# Designing a minibinder for the CRISPLD2 LCCL domain

The target is the LCCL domain of mouse cysteine-rich secretory protein LCCL domain-containing 2 (CRISPLD2).

Target sequence: MTQVVHCDTKMKDSCKGSTCNRYQCPAGCLSNKAKVFGSLFYESSSSICRAAIHYGVIDDRGGLVDVTRNGMVPFFVKSQKNGMESLSKYKPSSSF

Starting binder sequence: SPELERRLDAMSDEELYESALRLVFELIARSGGDDKKKVKAVITPEEHLLLVKYTERREERLVAAAGAANAGGIHAPQ

This is the structural model for those sequences.
């Protein structure tokens, strides 16, 4: 099932389990201000679509993404990737 | 630092994970605890590289264990 989402839709608000819907991300999320925590693994309060851009699955044109949750990771490191700076979070937390 | 990068790449998973976690605990202490998490920790490029190498190794192992089709994280539809 495909869920249409916004640039600021958070993973934790969209999927509680490990198996998630397919998400349709709109165009323009690169300029959106929603936070992304991490690199390669993203903290669950991160924007789905902006994390997808940072990871490299989609670009600013948007598109479809599938997500599998990764469970708890001990920290999240920031990086500059694909036109976006993410944030660090030095706390164990759920991820995707 | 190419030399540091080679050294980190040569570390076992256990050595790399332990080193990265120790650094994170030190960064938390250096930053004054939980109420300071909104303030960015000041880290050196070498410290940042360690955390990046940890993250890359963890993803590499996840992908290898699950196979590309079943790997966790963010994927393009087929």
């Amino acid at each position: 099932m495909t869920q249409v989402v916004h640039c600021d839709t958070k993973m934790k608000d969209s999927c509680k389990g490990s198996t998630c819907n397919r998400y349709q991300c709109p165009a323009g999320c690169l300029s959106n201000k929603a936070k992304v925590f991490g690199s390669l693994f993203y903290e669950s309060s991160s924007s789905i679509c902006r994390a997808a851009i940072h990871y490299g699955v989609i670009d600013d044109r948007g598109g479809l993404v599938d997500v599998t949750r990764n469970g708890m990771v001990p920290f999240f490191v920031k990086s500059q990737k694909n036109g976006m700076e993410s944030l660090s979070k030095y706390k164990p937390s759920s991820s995707f | 630092s190419p030399e540091l990068e080679r050294r980190l790449d040569a570390m076992s998973d256990e050595e790399l994970y332990e080193s990265a976690l120790r650094l994170v605990f030190e960064l938390i202490a250096r930053s004054g605890g939980d109420d300071k998490k909104k303030v960015k920790a000041v880290i050196t490029p070498e410290e940042h590289l360690l955390l990046v190498k940890y993250t890359e190794r963890r993803e590499e192992r996840l992908v290898a264990a699950a196979g590309a089709a079943n790997a966790g994280g963010i994927h393009a539809p087929q």

All structures and binding effects described here are computed, not measured.

## The binder's tail, central loop and helix 3

Trial 1. His75, in the binder's C-terminal tail, forms a backbone hydrogen bond with target Asp66. What does H75R do?

Result: The modelled interaction gets much weaker, and the starting design stays. Arg75 keeps the backbone bond and adds a hydrogen bond to target Thr68, but binder Ala20 and Leu21 leave target Phe75. The new polar contact may not repay the lost hydrophobic packing.

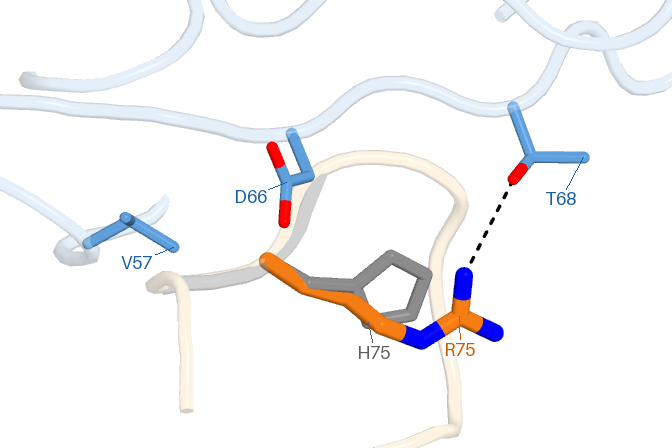
H75R, with the old side chain in gray, the new one in orange, and target Val57, Asp66 and Thr68 in blue. Throughout, dashed lines are the polar contacts of just the one model drawn; a bond that most other predictions lack is treated as absent in the text.

Trial 2. Binder Lys36, in the central loop between helices 2 and 3, has no steady target partner. Does K36S matter?

Result: Predicted binding is about the same, so the mutation is not kept. Ser36 hydrogen-bonds to the backbone of target Ser88 and meets target Tyr90. Losses elsewhere, including binder Leu27's contact with that tyrosine, may cancel the gain.

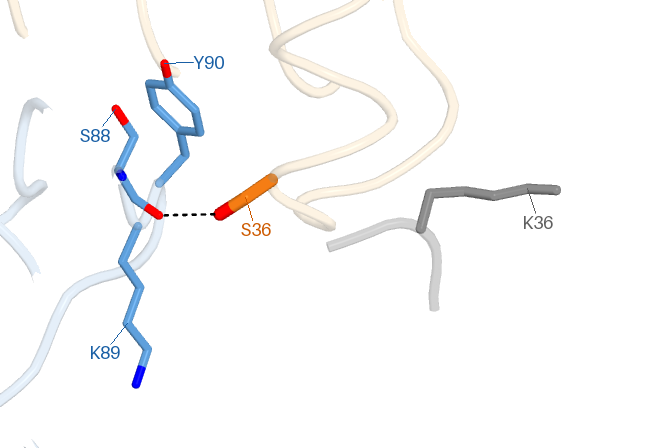
K36S near target Ser88, Lys89 and Tyr90, with the old binder overlaid on the new pose.

Trial 3. Binder Leu51, in helix 3, touches target Phe75, Val77 and Tyr90. In the tail, Gly73's backbone bonds to target Thr68 and Asn70, and Pro77 rests on target Arg22 and Leu64. How does L51M/G73F/P77Y fare?

Result: It underperforms in silico and is dropped. The binder shifts, Phe73 enters the hydrophobic pocket that held binder Ile74, and Tyr77 finds no steady partner. A displaced tail is a plausible cause, though no mutation is isolated.

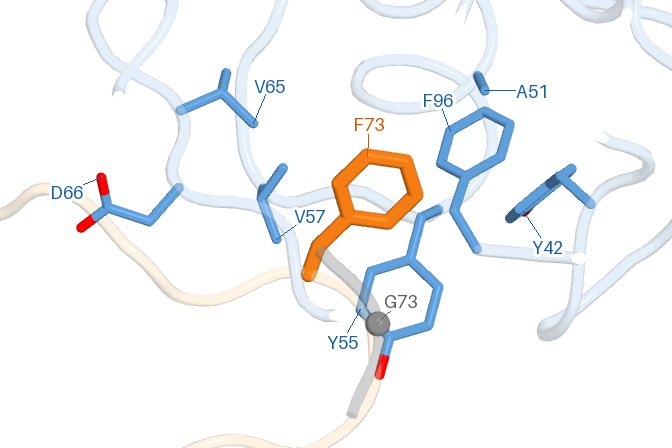
G73F among target Tyr42, Ala51, Tyr55, Val57, Val65 and Phe96.

Trial 4. Binder Thr55, in helix 3, lies against target Leu40 and Val77. What follows from T55L?

Result: The variant is predicted to bind more weakly, so threonine stays. Leu55 trades target Leu40 for Phe75, while binder Leu27 and Leu51 lose target Tyr90. The larger side chain may disturb how the helices sit.

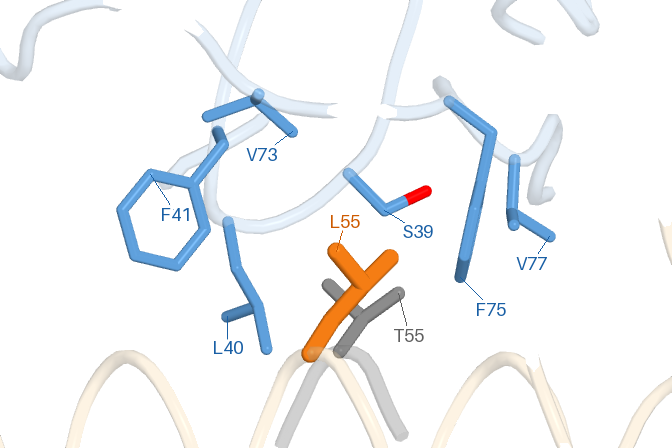
T55L beside target Leu40, Phe41, Phe75 and Val77.

Trial 5. Binder Pro77 contacts target Arg22 and Leu64. What happens with P77A?

Result: The modelled interaction is essentially unchanged, and proline remains. Ala77 keeps both partners, reaches target Val65 and forms a backbone hydrogen bond with target Leu64. The proline ring itself appears dispensable.

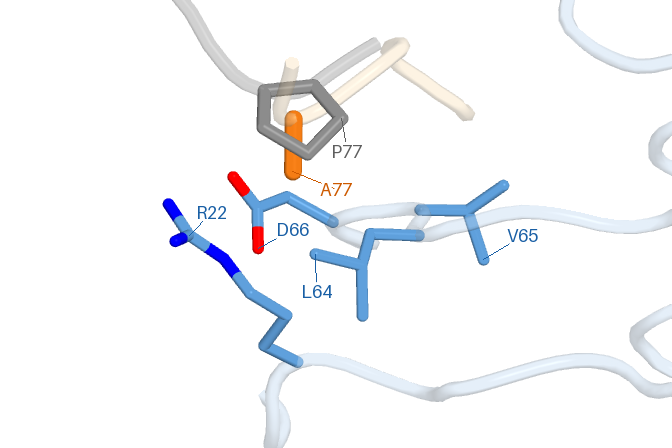
P77A with target Arg22, Leu64, Val65 and Asp66.

Trial 6. Binder Thr55 touches target Leu40 and Val77, and binder His75 pairs with the backbone of target Asp66. What does T55A/H75R do?

Result: Predicted binding is far weaker, and the pair is discarded. The binder cannot be placed reliably, so contacts offer no explanation. H75R alone is already very costly in this background, leaving alanine's share unknown.

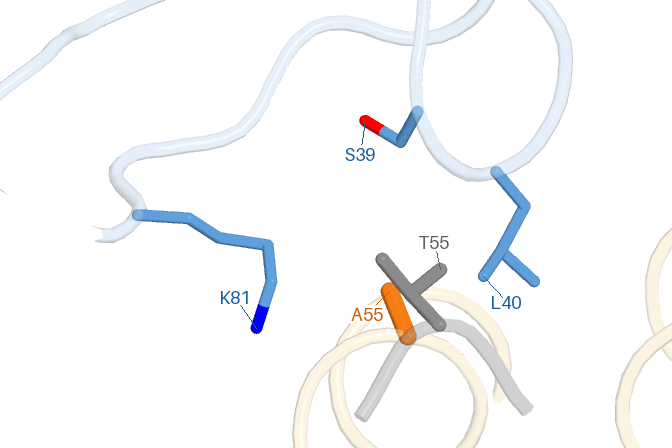
T55A near target Ser39, Leu40 and Lys81, with the old binder overlaid on the new pose.

Trial 7. In binder helix 3, His48 hydrogen-bonds to the backbone of target Lys78, and Leu51 meets target Phe75, Val77 and Tyr90. How does H48Y/L51I compare?

Result: It underperforms greatly in silico, and the starting design remains. No dependable bound arrangement emerges. Tyrosine may not reproduce histidine's bond, and β-branched isoleucine may fit the helix poorly, but both ideas are conjecture.

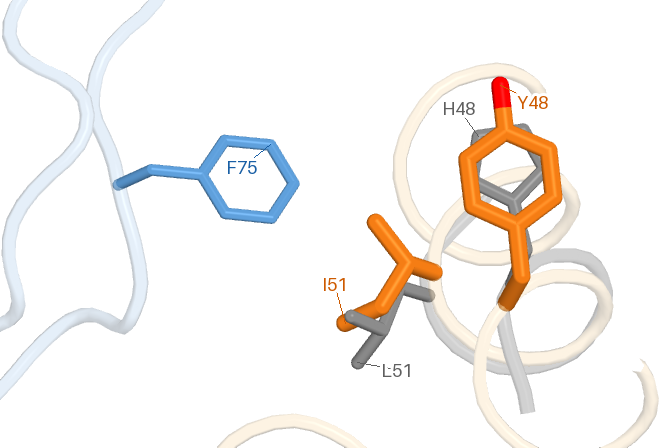
H48Y/L51I near target Phe75, with the old binder overlaid on the new pose.

## The binder's helix 2 and loop contacts

Trial 8. Binder Phe25, in helix 2, and Lys36 lack steady target contacts, while His75 bonds to the backbone of target Asp66. What comes of F25Y/K36S/H75R?

Result: The modelled interaction gets slightly stronger, making this the best design so far. In a shifted pose, Tyr25 meets target Pro92, Ser36 grazes target Ser88 and Tyr90, and Arg75 hydrogen-bonds to target Thr68. Helix 2 gains further contacts with target Pro74 and Pro92, which may help, but this trial cannot credit any single mutation.

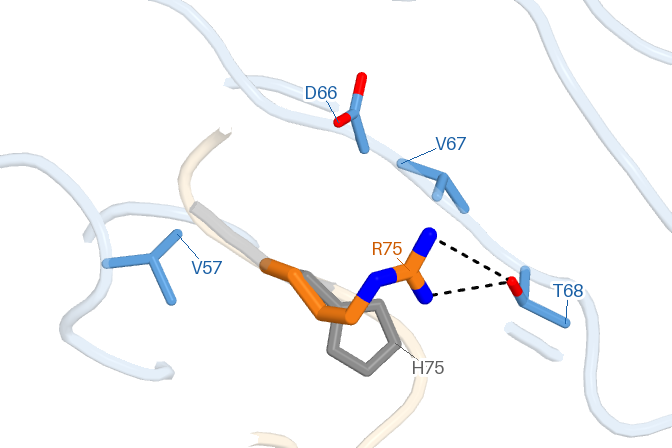
H75R beside target Val57, Asp66, Val67 and Thr68.

Trial 9. Binder Tyr17, in helix 2, leans on target Pro74, and binder Ser36 only brushes target Ser88 and Tyr90. What is the effect of Y17M/S36M?

Result: The design is predicted to bind much more weakly, and neither mutation is kept. Met17 touches target Met72 and Pro74. Met36 reaches target Tyr90, while binder Leu51 loses it. Flexible methionines may be poor substitutes for the earlier packing.

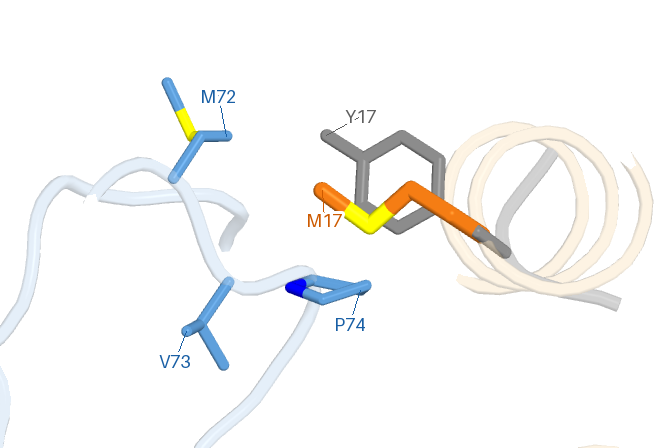
Y17M with target Met72, Val73 and Pro74.

Trial 10. Val39, in the binder's central loop, sits against target Tyr90. What does V39K change?

Result: The modelled interaction weakens, so valine stays. Lys39 has no lasting target contact, and helix 2 loses contacts with target Pro74 and Pro92. A compact nonpolar group probably suits the tyrosine ring better than a long, charged one.

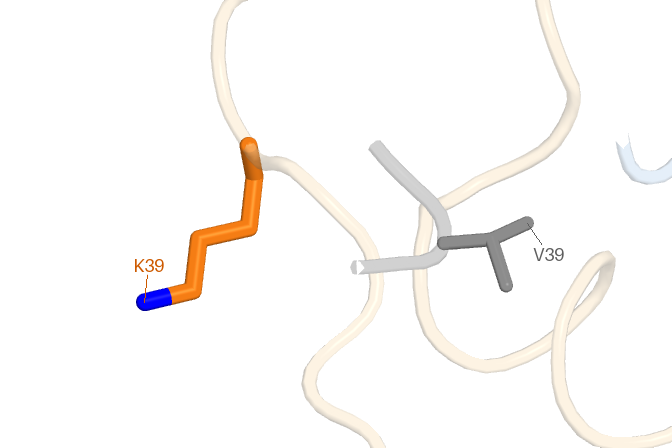
V39K, with the old binder overlaid on the new pose and no target residue close enough to draw.

Trial 11. The backbone of Ala71, in the binder's tail, hydrogen-bonds to target Tyr55. How does A71Y fare?

Result: It slightly underperforms in silico and is set aside. Tyr71 loses the bond and merely skims target Tyr55 and Thr68, so its bulk seems to bring little in return.

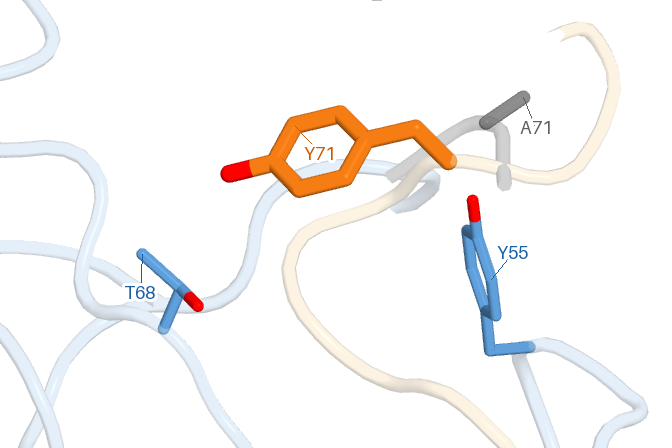
A71Y near target Tyr55 and Thr68.

Trial 12. Binder Arg75 hydrogen-bonds to target Thr68 and to the backbone of target Asp66. What happens on reverting it with R75H?

Result: This variant is predicted to bind more tightly and becomes the best design so far, carrying F25Y/K36S. His75 gives up target Thr68 but keeps the backbone bond and nestles against target Asp66. Binder Ala20 and Leu21 regain target Phe75, mirroring trial 1, so position 75 may influence how helix 2 sits. Since K36S alone changes little, the advance over the start points to Tyr25, alone or with Ser36.

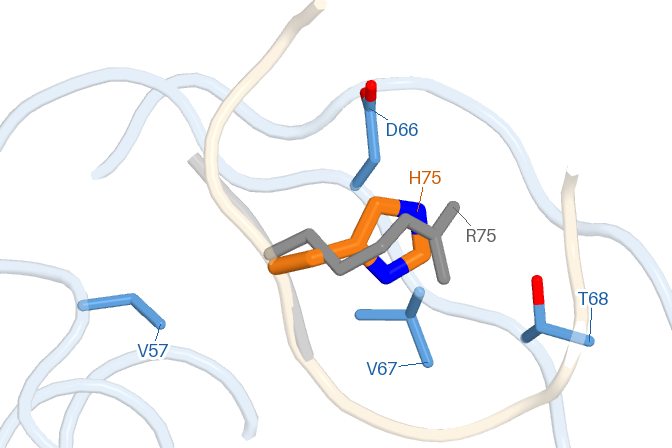
R75H beside target Val57, Asp66, Val67 and Thr68.

Trial 13. Asp34, in the binder's central loop, touches target Lys91. Does D34P make a difference?

Result: Predicted binding holds roughly level, and aspartate is retained. Pro34 touches the same lysine, suggesting that a negative charge is not essential here.

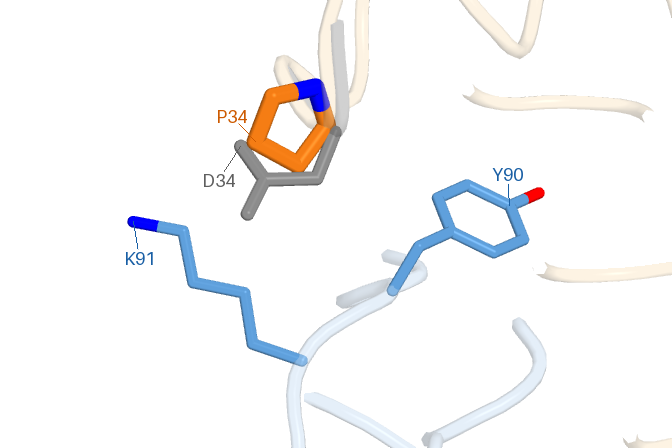
D34P next to target Tyr90 and Lys91.

## The binder's helix 3 and the tail pocket

Trial 14. Binder Val39 contacts target Tyr90. Arg58, in helix 3, lies on target Phe41 and bonds to the backbone of target Met72, while binder Asn70 has no steady partner. What does V39N/R58Y/N70S do?

Result: The modelled interaction becomes far weaker, and the set is rejected. The bound arrangement is too uncertain to interpret. A polar residue at binder position 39 may hurt, as in trial 10, but the other mutations could also be responsible.

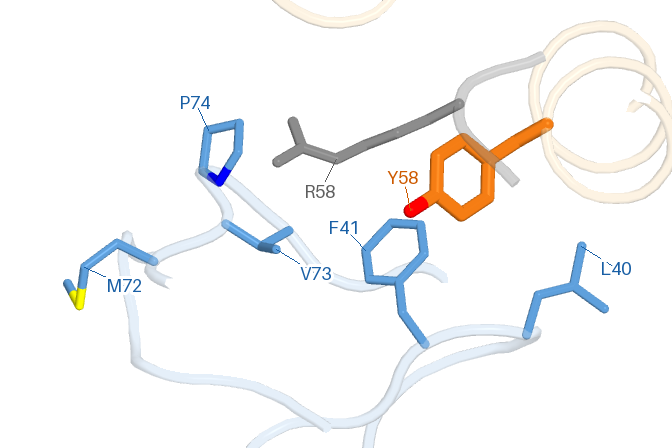
R58Y with target Leu40, Phe41, Met72, Val73 and Pro74.

Trial 15. Binder Tyr54, in helix 3, covers target Pro74 and Phe75, and binder His75 touches target Asp66 and bonds to its backbone. How does Y54Q/H75R compare?

Result: It outperforms the best design so far in silico, and both mutations are carried forward. Gln54 keeps target Phe75, and Arg75 adds the bond to target Thr68. Binder Arg58 now reaches target Pro74, while binder Val24 and Leu27 gain target Tyr90. Arginine is the poorer choice in trials 1 and 12, so the smaller Gln54 may permit a fit that accommodates it. Y54Q is not tested alone, however.

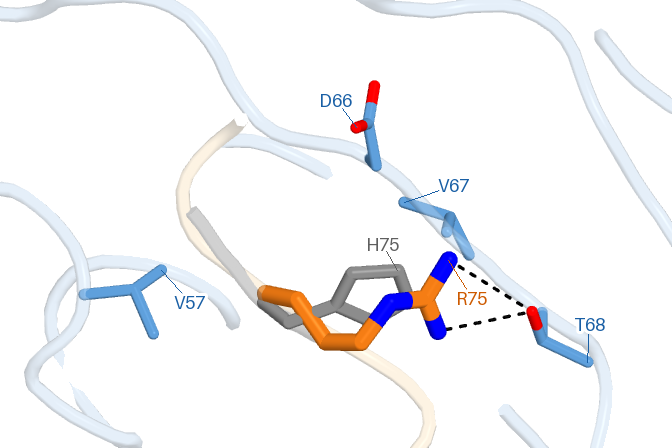
H75R near target Val57, Asp66, Val67 and Thr68.

Trial 16. Binder Glu14, in helix 2, and Leu49 and Ala66, in helix 3, make no steady target contacts. What follows from E14D/L49E/A66G?

Result: Predicted binding weakens sharply, and none is adopted. The new residues also stay off the target, yet the binder moves and its Val24 and Leu27 lose target Tyr90. Aspartate and glycine favor helices less than the residues they replace, and Glu49 puts a charge in place of a nonpolar group, so the fold may be disturbed.

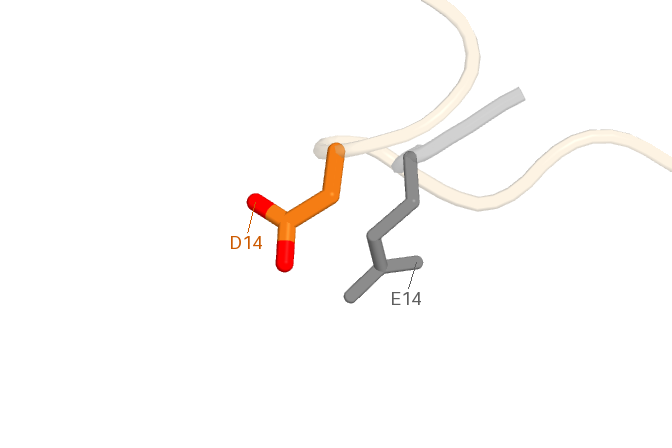
E14D, with the old binder overlaid on the new pose and no target residue near enough to show.

Trial 17. Binder Ile74 fills a pocket of target Tyr42, Ala51, Ala52, Tyr55, Val57 and Phe96. What does I74M do there?

Result: The two designs perform about equally in silico, so isoleucine stays. Met74 touches the same residues plus target Val65. The pocket appears to accept either hydrophobic shape.

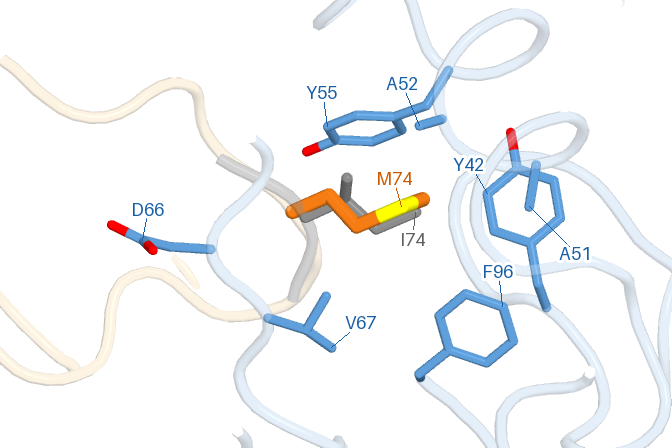
I74M among target Tyr42, Ala51, Ala52, Tyr55 and Phe96.

Trial 18. Binder Leu51 contacts target Phe75, Val77 and Tyr90, and binder Gly73 pairs with the backbone of target Thr68. What comes of L51M/G73H?

Result: The modelled interaction hardly changes, and the pair is not kept. Met51 retains leucine's partners. His73 preserves the backbone bond, touches target Phe41 and Tyr55, and bonds to the backbone of target Leu40. Losses elsewhere, such as binder Thr55 leaving target Val77, may offset these additions.

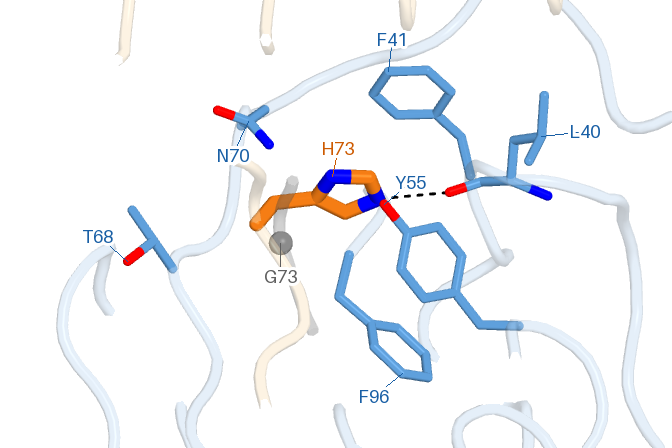
G73H with target Leu40, Phe41, Tyr55 and Thr68.

Trial 19. Binder Arg58 lies along target Phe41 and Pro74. How does R58F fare?

Result: The variant is predicted to bind more weakly, so arginine remains. Phe58 keeps only target Phe41, and helix 2 loses contacts with target Phe75 and Tyr90. Arginine's long, flexible chain may span this surface better than a rigid ring.

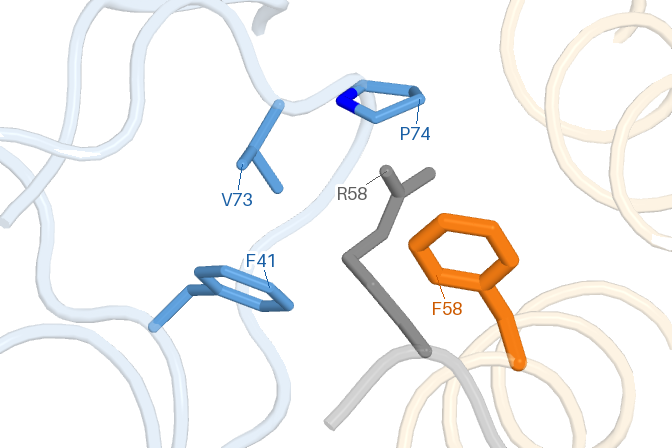
R58F beside target Phe41, Val73 and Pro74.

## The whole interface

The overall best design comes from trial 15 and carries F25Y/K36S/Y54Q/H75R. It far outperforms the starting design in silico, and its interface is predicted with confidence.

Final binder sequence: SPELERRLDAMSDEELYESALRLVYELIARSGGDDSKKVKAVITPEEHLLLVKQTERREERLVAAAGAANAGGIRAPQ

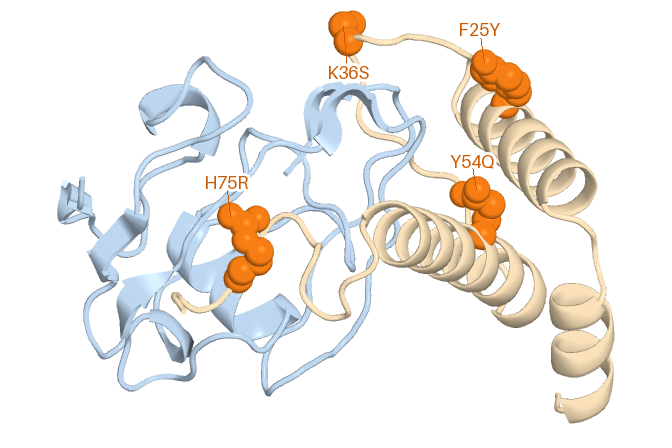
The final complex, with the target in pale blue, the binder in pale orange and side chains that differ from the start as orange spheres.

The predictions favor nonpolar coverage of target Phe75, Val77 and Tyr90, supplied by binder Ala20, Val24, Leu27, Val39, Leu51 and Val52. Along helix 3, they favor a compact Thr55 and the longer Arg58, Glu59 and Leu62 over target Leu40 and Phe41, with Glu59 hydrogen-bonding to target Tyr55.

In the tail, they favor isoleucine or methionine at binder position 74 to fill the hydrophobic pocket, flanked by backbone bonds from positions 73 and 75 to target Thr68 and Asp66. A small proline or alanine suits binder position 77. Binder Arg75 is favored together with Gln54, while histidine does better alongside Tyr54. Binder Tyr25 and Ser36 are favored as a pair, although the final contacts do not explain why.

The modelled outcomes argue against lysine at binder position 39, leucine at 55, phenylalanine at 58 and, mildly, tyrosine at 71. They also disfavor combinations that displace the tail or may weaken the helices, even away from the target. Above all, they favor keeping the helices and tail seated together, since a new local contact often comes with a loss elsewhere.